# Fitting a minibinder to the helices of a KH domain

How can a small protein cover a greasy surface without stranding the polar groups around it? That is the problem at this site, where helices display leucines, alanines and a tryptophan alongside charged side chains. The target is a KH domain-containing protein from unclassified Caldilineaceae, possibly just one domain of it, and the binder is an 82-residue minibinder. All structures and binding outcomes here come from computation rather than experiment.

Target sequence: MSKHDVDSTIDRIGQLVTWVASTLAQHPDDVEVEAHQYDQDLEFNLLVHQEDMKFIIGRNGDNIRALRALVKASSTNPHAHVALHVDSWQEIGDGLTPTERGQDGQA

Starting binder: QEEEEEEEELDEEEEEINEEIVDIILDFLLAAKNGDKSEAKILLKRLLKLVKKYSKKNSSKARILKAIVKIAMKIFEKALKK

The predicted pose of the binder on its target:
Amino acid sequence: MSKHDVDSTIDRIGQLVTWVASTLAQHPDDVEVEAHQYDQDLEFNLLVHQEDMKFIIGRNGDNIRALRALVKASSTNPHAHVALHVDSWQEIGDGLTPTERGQDGQA
Amino acid sequence: QEEEEEEEELDEEEEEINEEIVDIILDFLLAAKNGDKSEAKILLKRLLKLVKKYSKKNSSKARILKAIVKIAMKIFEKALKK
């Protein structure tokens, strides 16, 4: 598997996760997706507003399970194992969302 | 006839459907975001057909696909309220 094929997979999965999360979220401007590659394995970290965690996870985890299935389906041709993690801005760093950083005294 | 005939390769069909599901979801999300309710509904119907097909063949895959449909329906409902 060439490196550009992995990059294409990253772009496809990142777009899918971003679109789904942004549509489900009440704070779509705070949705971000980070991708990390480890050899052939891919790891996606979806960051959302704390209030949106419940919408991303869904009842019984139905939404996050579906999103993970879509992510896995997106990589059926690559030789990679793919993982998706969801966190909120409020549980990492200083807890500020991208919107709050842009509105803070420096922007 | 039913049992012995259908031991053929379902794995390739499953993977083809997986890519098709992603393509359908991406097009559906774009249509819903743009307010193209007709296109979004057409794509949602296609997704439902795929889920029904999988549900008949494998219950574990059906559960995952059903969750995908639930997300898509919620997105469509949100788009209708715009």
């Amino acid at each position: 598997m060439s490196k550009h094929d992995v990059d294409s997979t990253i772009d496809r999965i990142g777009q899918l996760v971003t679109w789904v999360a942004s549509t489900l979220a009440q704070h779509p401007d705070d949705v971000e997706v980070e991708a990390h590659q480890y050899d052939q394995d891919l790891e996606f970290n979806l960051l959302v507003h704390q209030e949106d965690m419940k919408f991303i996870i869904g009842r019984n985890g139905d939404n996050i399970r579906a999103l993970r299935a879509l992510v896995k389906a997106s990589s059926t041709n690559p030789h990679a194992h793919v993982a998706l993690h969801v966190d909120s801005w409020q549980e990492i760093g200083d807890g500020l969302t991208p919107t709050e950083r842009g509105q803070d005294g420096q922007a | 006839q039913e049992e012995e005939e259908e031991e053929e390769e379902l794995d390739e069909e499953e993977e083809e459907i997986n890519e098709e599901i992603v393509d359908i979801i991406l097009d559906f999300l774009l249509a819903a975001k743009n307010g193209d309710k007709s296109e979004a509904k057409i794509l949602l119907k296609r997704l439902l057909k795929l889920v029904k097909k999988y549900s008949k063949k494998n219950s574990s895959k059906a559960r995952i696909l059903k969750a995908i449909v639930k997300i898509a329906m919620k997105i469509f409902e949100k788009a209708l309220k715009k």

At the start, the binder's second helix lies against target Leu16, Trp19, Leu70, Ala73 and Ser74. Its fourth helix meets target Val20, Thr23, Leu24, Asp62, Ala66 and Leu70. Every mutation is made in the binder, on the best design so far, and judged against that design.

## Glutamate 15 to proline, glutamate 19 to tyrosine, isoleucine 64 to phenylalanine

Problem: Do these three mutations together enhance binding?

Solution: No, predicted binding is diminished, and they are dropped. In the second helix, Glu15 has no stable contact and Glu19 grazes target Ala73 and Thr76. In the fourth, Ile64 grazes target Ala66 and Ala69. The variant has no reliable bound arrangement. Proline can disrupt a helix and rings need room, but no mutation can be singled out.

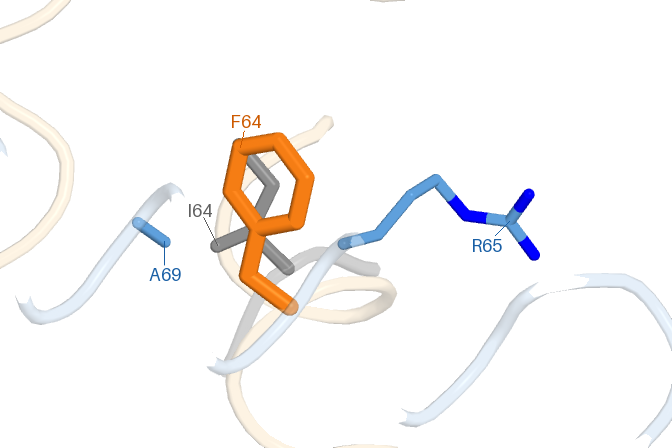
Isoleucine 64 to phenylalanine near target Arg65 and Ala69, with the old side chain gray, the new one orange and target residues blue. Each close-up shows one of several predicted models, with close polar atoms joined by dashes; only those that persist from model to model count as bonds in the text.

## Leucine 29 to arginine

Problem: Should we worry about changing leucine 29 to arginine?

Solution: Yes, binding is predicted to worsen, so leucine stays. From the second helix, Leu29 rests against target Leu16 and Trp19, while the arginine variant cannot be placed with confidence. In this arrangement, a charge may be hard to accommodate between those nonpolar side chains.

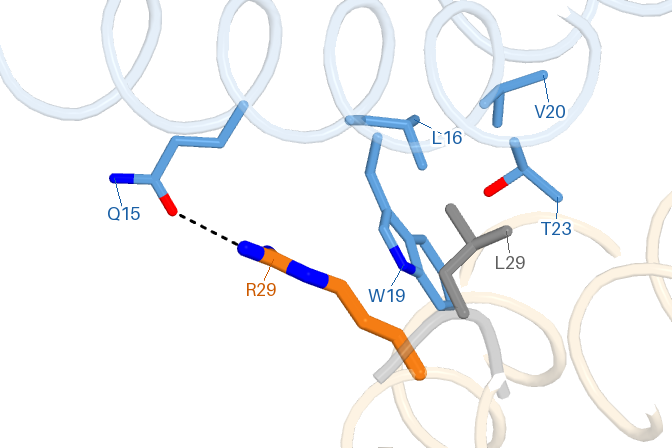
Leucine 29 to arginine, with target Leu16, Trp19 and Val20.

## Asparagine 18 to valine, isoleucine 68 to methionine, lysine 78 to tyrosine

Problem: Do these three mutations make a poorer binder than the best design so far?

Solution: Yes, a poorer one by prediction, and none is kept. Asn18 has no lasting contact, Ile68 sits against target Ala66 and Leu70, and Lys78 brushes target Thr23. Afterwards the binder's placement is uncertain. Losing the fit of Ile68 is a plausible cause, though this design does not isolate it.

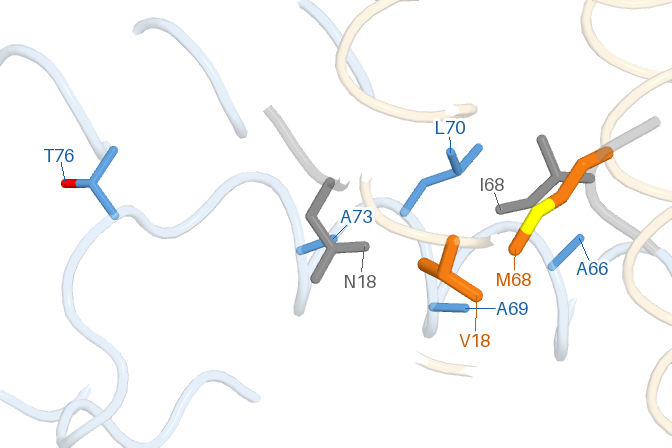
Isoleucine 68 to methionine and asparagine 18 to valine, with target Ala66, Ala69, Leu70, Ala73 and Thr76.

## Isoleucine 64 to leucine

Problem: Is binding enhanced by isoleucine 64 to leucine?

Solution: No, predicted binding is essentially unaltered, and isoleucine stays. Where Ile64 only skims target Ala66 and Ala69, leucine settles against them and target Arg65. More contact does not necessarily bring a better outcome.

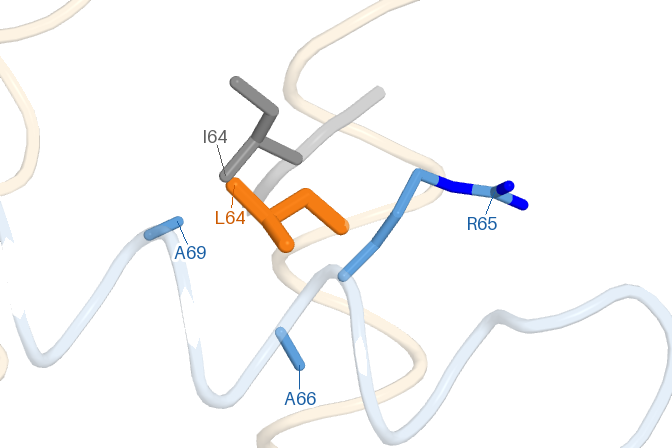
Isoleucine 64 to leucine beside target Arg65, Ala66 and Ala69.

## Isoleucine 25 to leucine

Problem: Is isoleucine 25 to leucine cause for concern?

Solution: No, it seems to leave modelled binding alone, and it is not adopted. Either isomer reaches from the second helix to target Leu70, which suggests some freedom of shape here. Binder Lys78 also settles against target Thr23, without evident benefit.

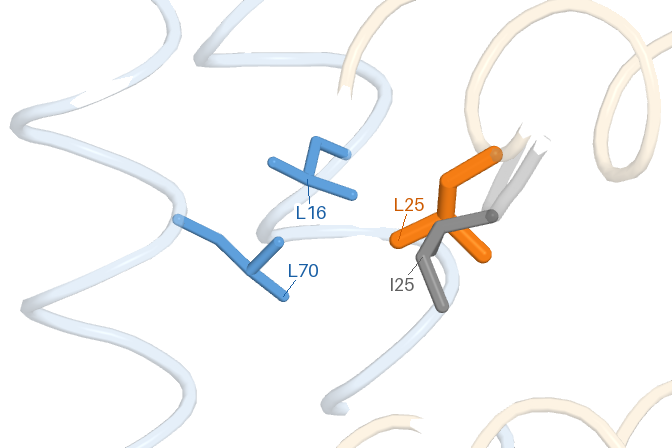
Isoleucine 25 to leucine near target Leu16 and Leu70.

## Leucine 29 to isoleucine

Problem: Does leucine 29 to isoleucine give a poorer binder?

Solution: No, the prediction is for an equivalent binder, so leucine remains. Isoleucine keeps the nonpolar contacts with target Leu16 and Trp19. Binder Ile64 gains target Arg65 and Lys78 gains target Thr23, while Leu26 loses target Leu16. These changes may offset one another.

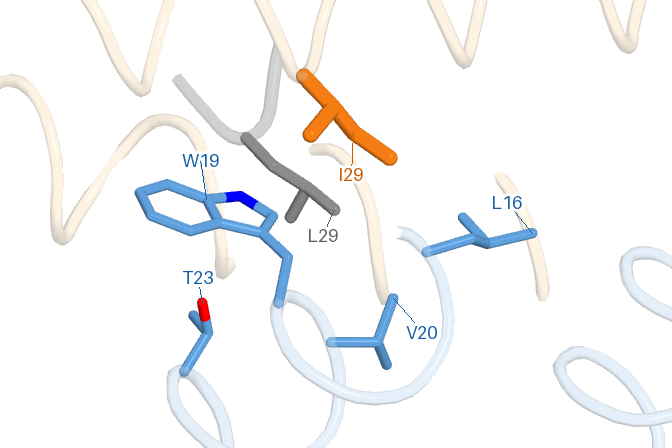
Leucine 29 to isoleucine among target Leu16, Trp19, Val20 and Thr23.

## Leucine 26 to glycine

Problem: Does leucine 26 to glycine enhance binding?

Solution: No, computed binding is diminished, and glycine is set aside. Leu26 covers target Leu16, and without it no dependable complex emerges. Glycine both removes the side chain and tends to loosen a helix, and either could explain the loss.

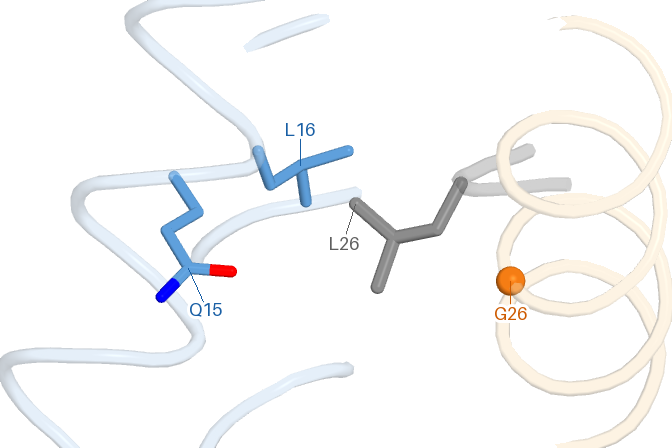
Leucine 26 to glycine beside target Gln15 and Leu16.

## Isoleucine 71 to leucine

Problem: Should we worry about isoleucine 71 to leucine?

Solution: No, it is predicted to enhance binding, and this becomes the best design so far. From the fourth helix, Ile71 touches target Val20 and Leu24. Leucine keeps Val20 but exchanges Leu24 for Asn63 and Ala66. The binder shifts, bringing its Ile64 onto target Arg65 and its Ile75 onto target Val20. Leucine branches farther from the backbone, which may let it sit better between the target's helices.

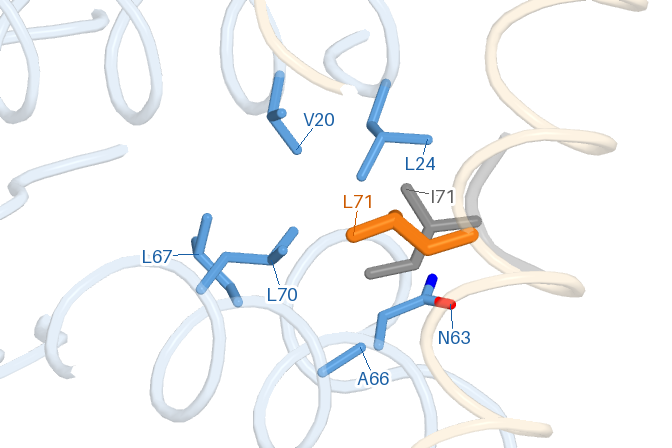
Isoleucine 71 to leucine among target Val20, Leu24, Asn63 and Ala66.

## Lysine 66 to glutamine

Problem: Is the lysine 66 to glutamine variant a poorer binder?

Solution: No, it is computed to be equivalent, and lysine stays. Neither side chain at this fourth-helix position holds a contact with the target, so the charge probably matters little. Binder Ile68 loses touch with target Leu70, at no apparent cost.

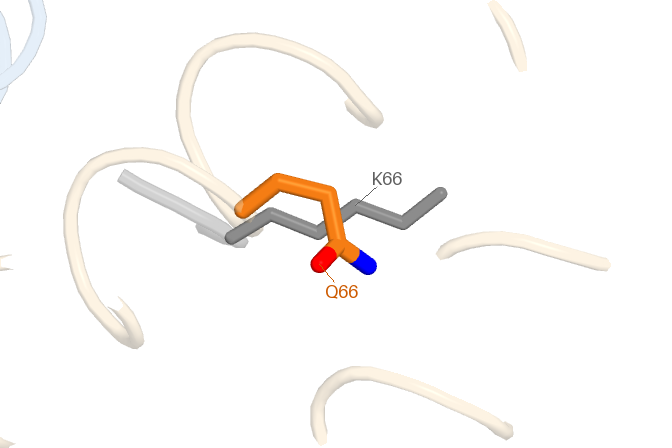
Lysine 66 to glutamine, with no target residue close enough to draw.

## Leucine 29 to arginine, alongside Leu71

Problem: With Leu71 in place, does leucine 29 to arginine enhance binding?

Solution: Yes, predicted binding is enhanced, and Arg29 is carried forward. Leu29 now touches target Leu16, Trp19 and Val20, whereas arginine keeps only Trp19. The binder shifts again. Its Ile21 and Val22 meet target Leu70, and Ile25 moves from Leu70 to Trp19. Binder Val22 leaves target Ala73, and Lys33 leaves Trp19.

Arginine's flat, charged tip can lie favorably against an aromatic ring. The same mutation fared worse alongside Ile71, so Leu71 presumably permits an arrangement that suits it. A mutation's value can depend on the rest of the design.

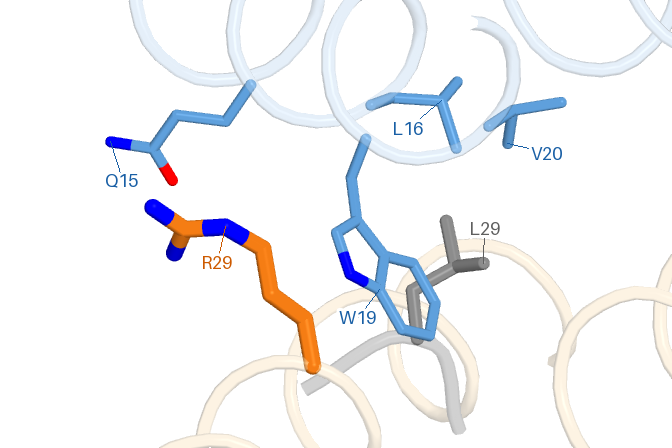
Leucine 29 to arginine, with target Gln15, Leu16, Trp19 and Val20.

## Phenylalanine 28 to alanine

Problem: Is phenylalanine 28 to alanine anything to worry about?

Solution: Yes, binding is predicted to worsen greatly, so phenylalanine stays. Phe28, in the second helix, lies against target Trp19, a contact alanine cannot sustain. Binder Phe76 also loses Trp19, and Leu71 loses target Asn63. The ring appears to support packing beyond its own contact.

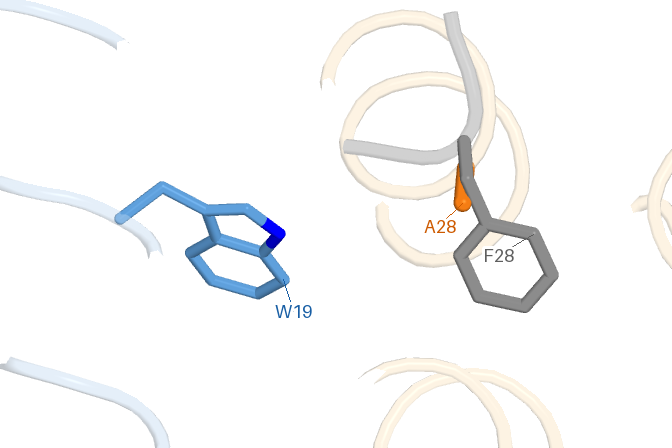
Phenylalanine 28 to alanine beside target Trp19.

## Glutamate 2 to aspartate, glutamate 3 to aspartate, leucine 26 to tyrosine

Problem: Do these three mutations yield a poorer binder?

Solution: No, a better one by prediction, and all three are carried forward. Positions 2 and 3, in the opening loop and first helix, make no stable target contact before or after. Leu26 touches target Gln15 and Leu16. Tyrosine lies against target Arg12, Leu16 and Ser74, and forms hydrogen bonds with Ser74 and the backbone of Arg12.

Binder Val22 returns from target Leu70 to Ala73, and Ile25 from Trp19 to Leu70. Ile21 leaves Leu70, and Ala32 gains Trp19. Tyrosine's pairing of a ring with a hydroxyl is a plausible source of the gain, but it is never tested alone.

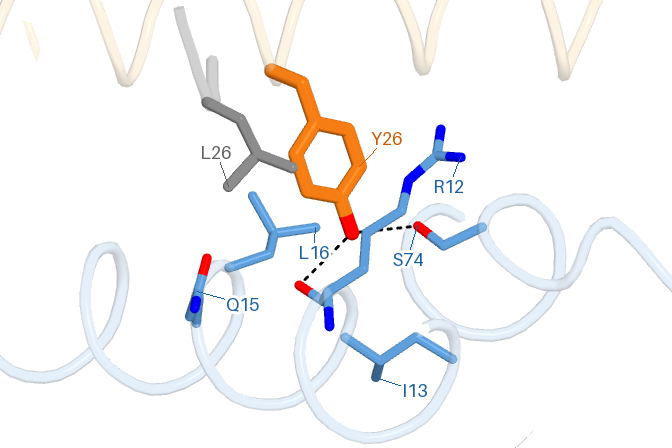
Leucine 26 to tyrosine among target Arg12, Leu16 and Ser74.

## Arginine 29 to asparagine, isoleucine 64 to leucine, isoleucine 68 to phenylalanine

Problem: Is binding enhanced by this combination?

Solution: No, predicted binding is greatly diminished, and all three are dropped. Beforehand, Arg29 touches target Trp19, Ile64 touches target Arg65 and Ala69, and Ile68 touches target Ala66 and Leu70. The variant finds no convincing placement. Leu64 was tolerated in an earlier setting, so the short asparagine or bulky phenylalanine seems more suspect, though neither is isolated.

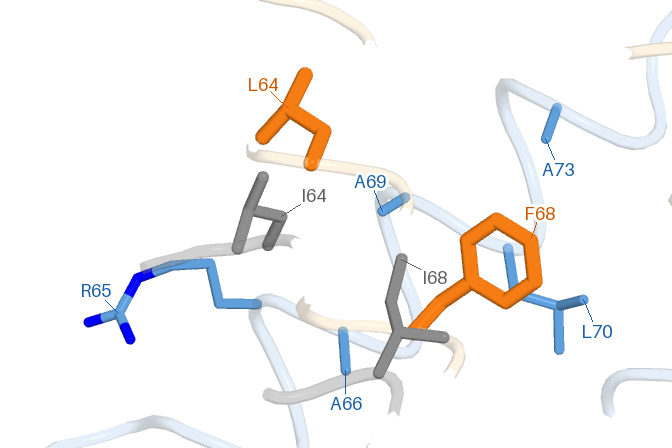
Isoleucine 68 to phenylalanine and isoleucine 64 to leucine, with target Arg65, Ala66, Ala69 and Leu70.

## Isoleucine 68 to valine

Problem: Need we worry about isoleucine 68 to valine?

Solution: Yes, predicted binding worsens sharply, and isoleucine stays. Valine, one carbon smaller, still touches target Ala66 and Leu70. Binder Leu71 gains target Leu24 and Leu67, but Tyr26 loses its packing against target Ser74, Ala32 loses Trp19, and Ile64 loses Ala69. Isoleucine may help seat the whole binder, although these changes do not fully explain so large a drop.

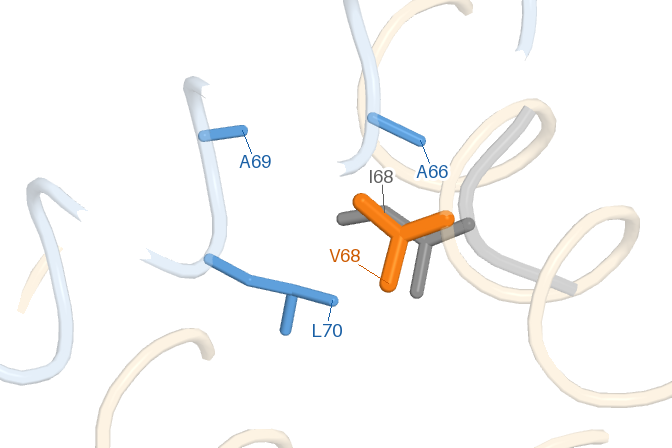
Isoleucine 68 to valine beside target Ala66, Ala69 and Leu70.

## Isoleucine 75 to tyrosine

Problem: Does isoleucine 75 to tyrosine make a poorer binder?

Solution: Yes, a far poorer one by prediction, so it is discarded. Ile75, in the fourth helix, nestles against target Trp19 and Val20. With tyrosine, the binder cannot be reliably positioned. This nonpolar spot may lack room for the ring or a partner for its hydroxyl.

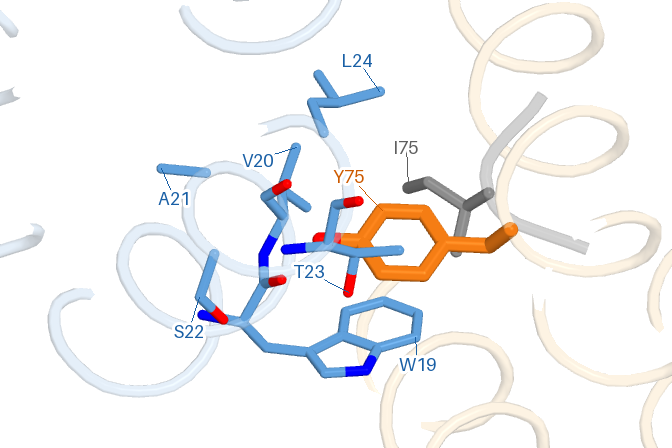
Isoleucine 75 to tyrosine, laid onto the earlier design's pose, near target Trp19, Val20, Thr23 and Leu24.

## Leucine 71 to glutamate

Problem: Does leucine 71 to glutamate enhance binding?

Solution: No, computed binding is greatly diminished, and leucine stays. Leu71 fits against target Val20, Asn63 and Ala66, while the glutamate variant has no trustworthy bound structure. Taking a negative charge from water into this largely nonpolar space is probably costly.

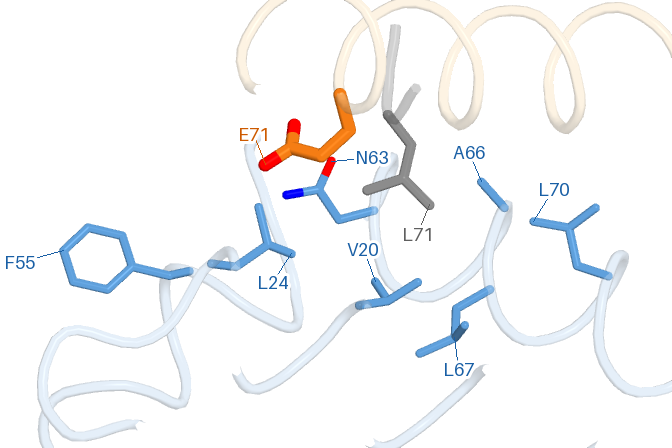
Leucine 71 to glutamate, laid onto the earlier design's pose, among target Val20, Leu24, Asn63 and Ala66.

## Arginine 29 to lysine

Problem: Should arginine 29 to lysine concern us?

Solution: Yes, binding is predicted to worsen, so arginine is retained. Lysine keeps the positive charge and the contact with target Trp19, although binder Ile64 loses target Ala69. Charge alone seems insufficient, and arginine's broader tip may cover the ring better.

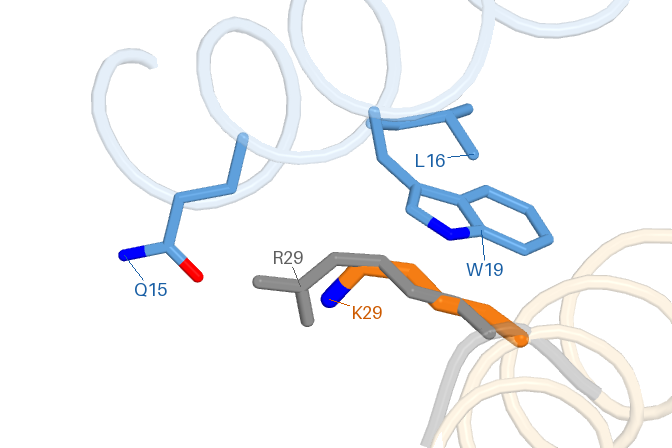
Arginine 29 to lysine beside target Gln15, Leu16 and Trp19.

## Isoleucine 68 to arginine

Problem: Is the isoleucine 68 to arginine variant a poorer binder?

Solution: Yes, it is predicted to be far poorer, and it is dropped. Isoleucine's fit against target Ala66 and Leu70 gives way to an uncertain placement. A long, charged side chain probably suits this patch badly. Since valine also fares poorly, both size and nonpolar character seem to matter.

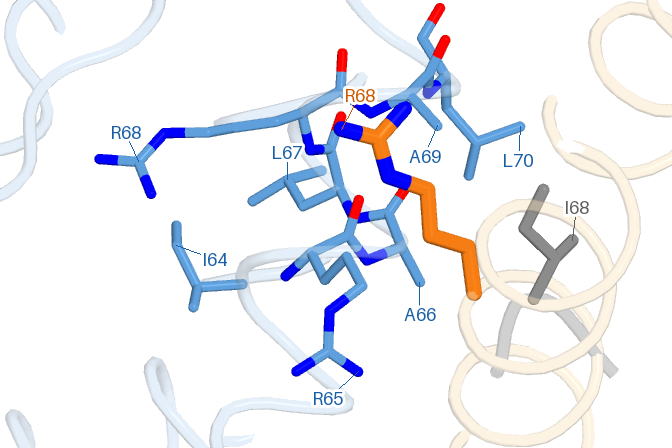
Isoleucine 68 to arginine, laid onto the earlier design's pose, near target Arg65, Ala66, Ala69 and Leu70.

## Glutamate 9 to tryptophan

Problem: Is binding enhanced by glutamate 9 to tryptophan?

Solution: No, predicted binding is essentially unaltered, and glutamate stays. Neither residue at this first-helix position makes a lasting target contact, so the large ring apparently has nothing to cover.

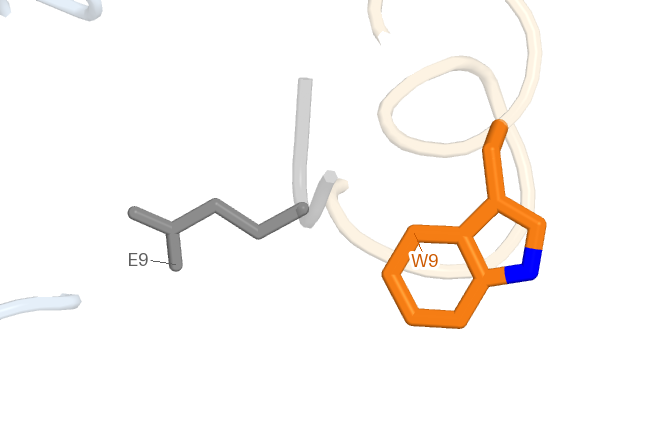
Glutamate 9 to tryptophan, with the old binder laid onto the new pose and no target residue close enough to draw.

## What this target wants from a binder

The best design overall carries glutamate 2 to aspartate, glutamate 3 to aspartate, leucine 26 to tyrosine, leucine 29 to arginine and isoleucine 71 to leucine. It is predicted to bind far better than the start, with a confidently modelled interface.

Final binder: QDDEEEEEELDEEEEEINEEIVDIIYDFRLAAKNGDKSEAKILLKRLLKLVKKYSKKNSSKARILKAIVKLAMKIFEKALKK

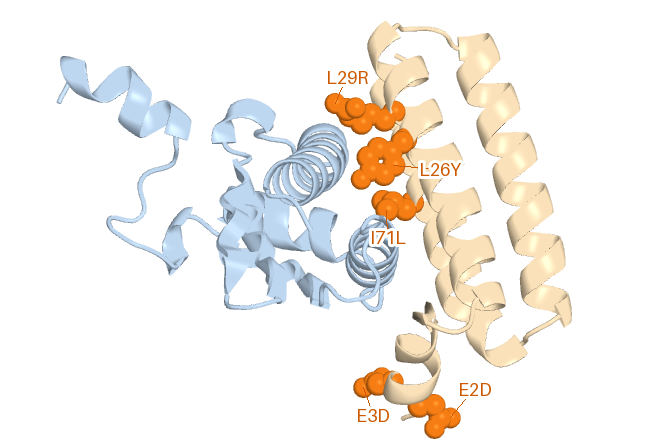
The whole final complex, with the target pale blue, the binder pale orange and side chains that differ from the start as orange spheres.

On the binder's second helix, the predictions favor aromatic Phe28 against target Trp19, joined by Arg29 when Leu71 is present. Position 25 accepts either leucine or isoleucine against target Leu70, at least in the starting design. Tyr26 offers target Arg12, Leu16 and Ser74 both packing and hydrogen bonding, though its benefit is seen only in combination.

On the fourth helix, they favor closely fitted aliphatic side chains: Ile68 against target Ala66 and Leu70, Leu71 against target Val20, Asn63 and Ala66, and Ile75 against target Trp19 and Val20. Binder Arg63 remains near the like charge of target Arg65, a possible liability that goes untested.

The predictions argue against charges at binder positions 68 and 71, smaller side chains at 26, 28 and 68, lysine in place of Arg29, and tyrosine at 75. Mutations away from the interface, at 9 and 66, make little predicted difference.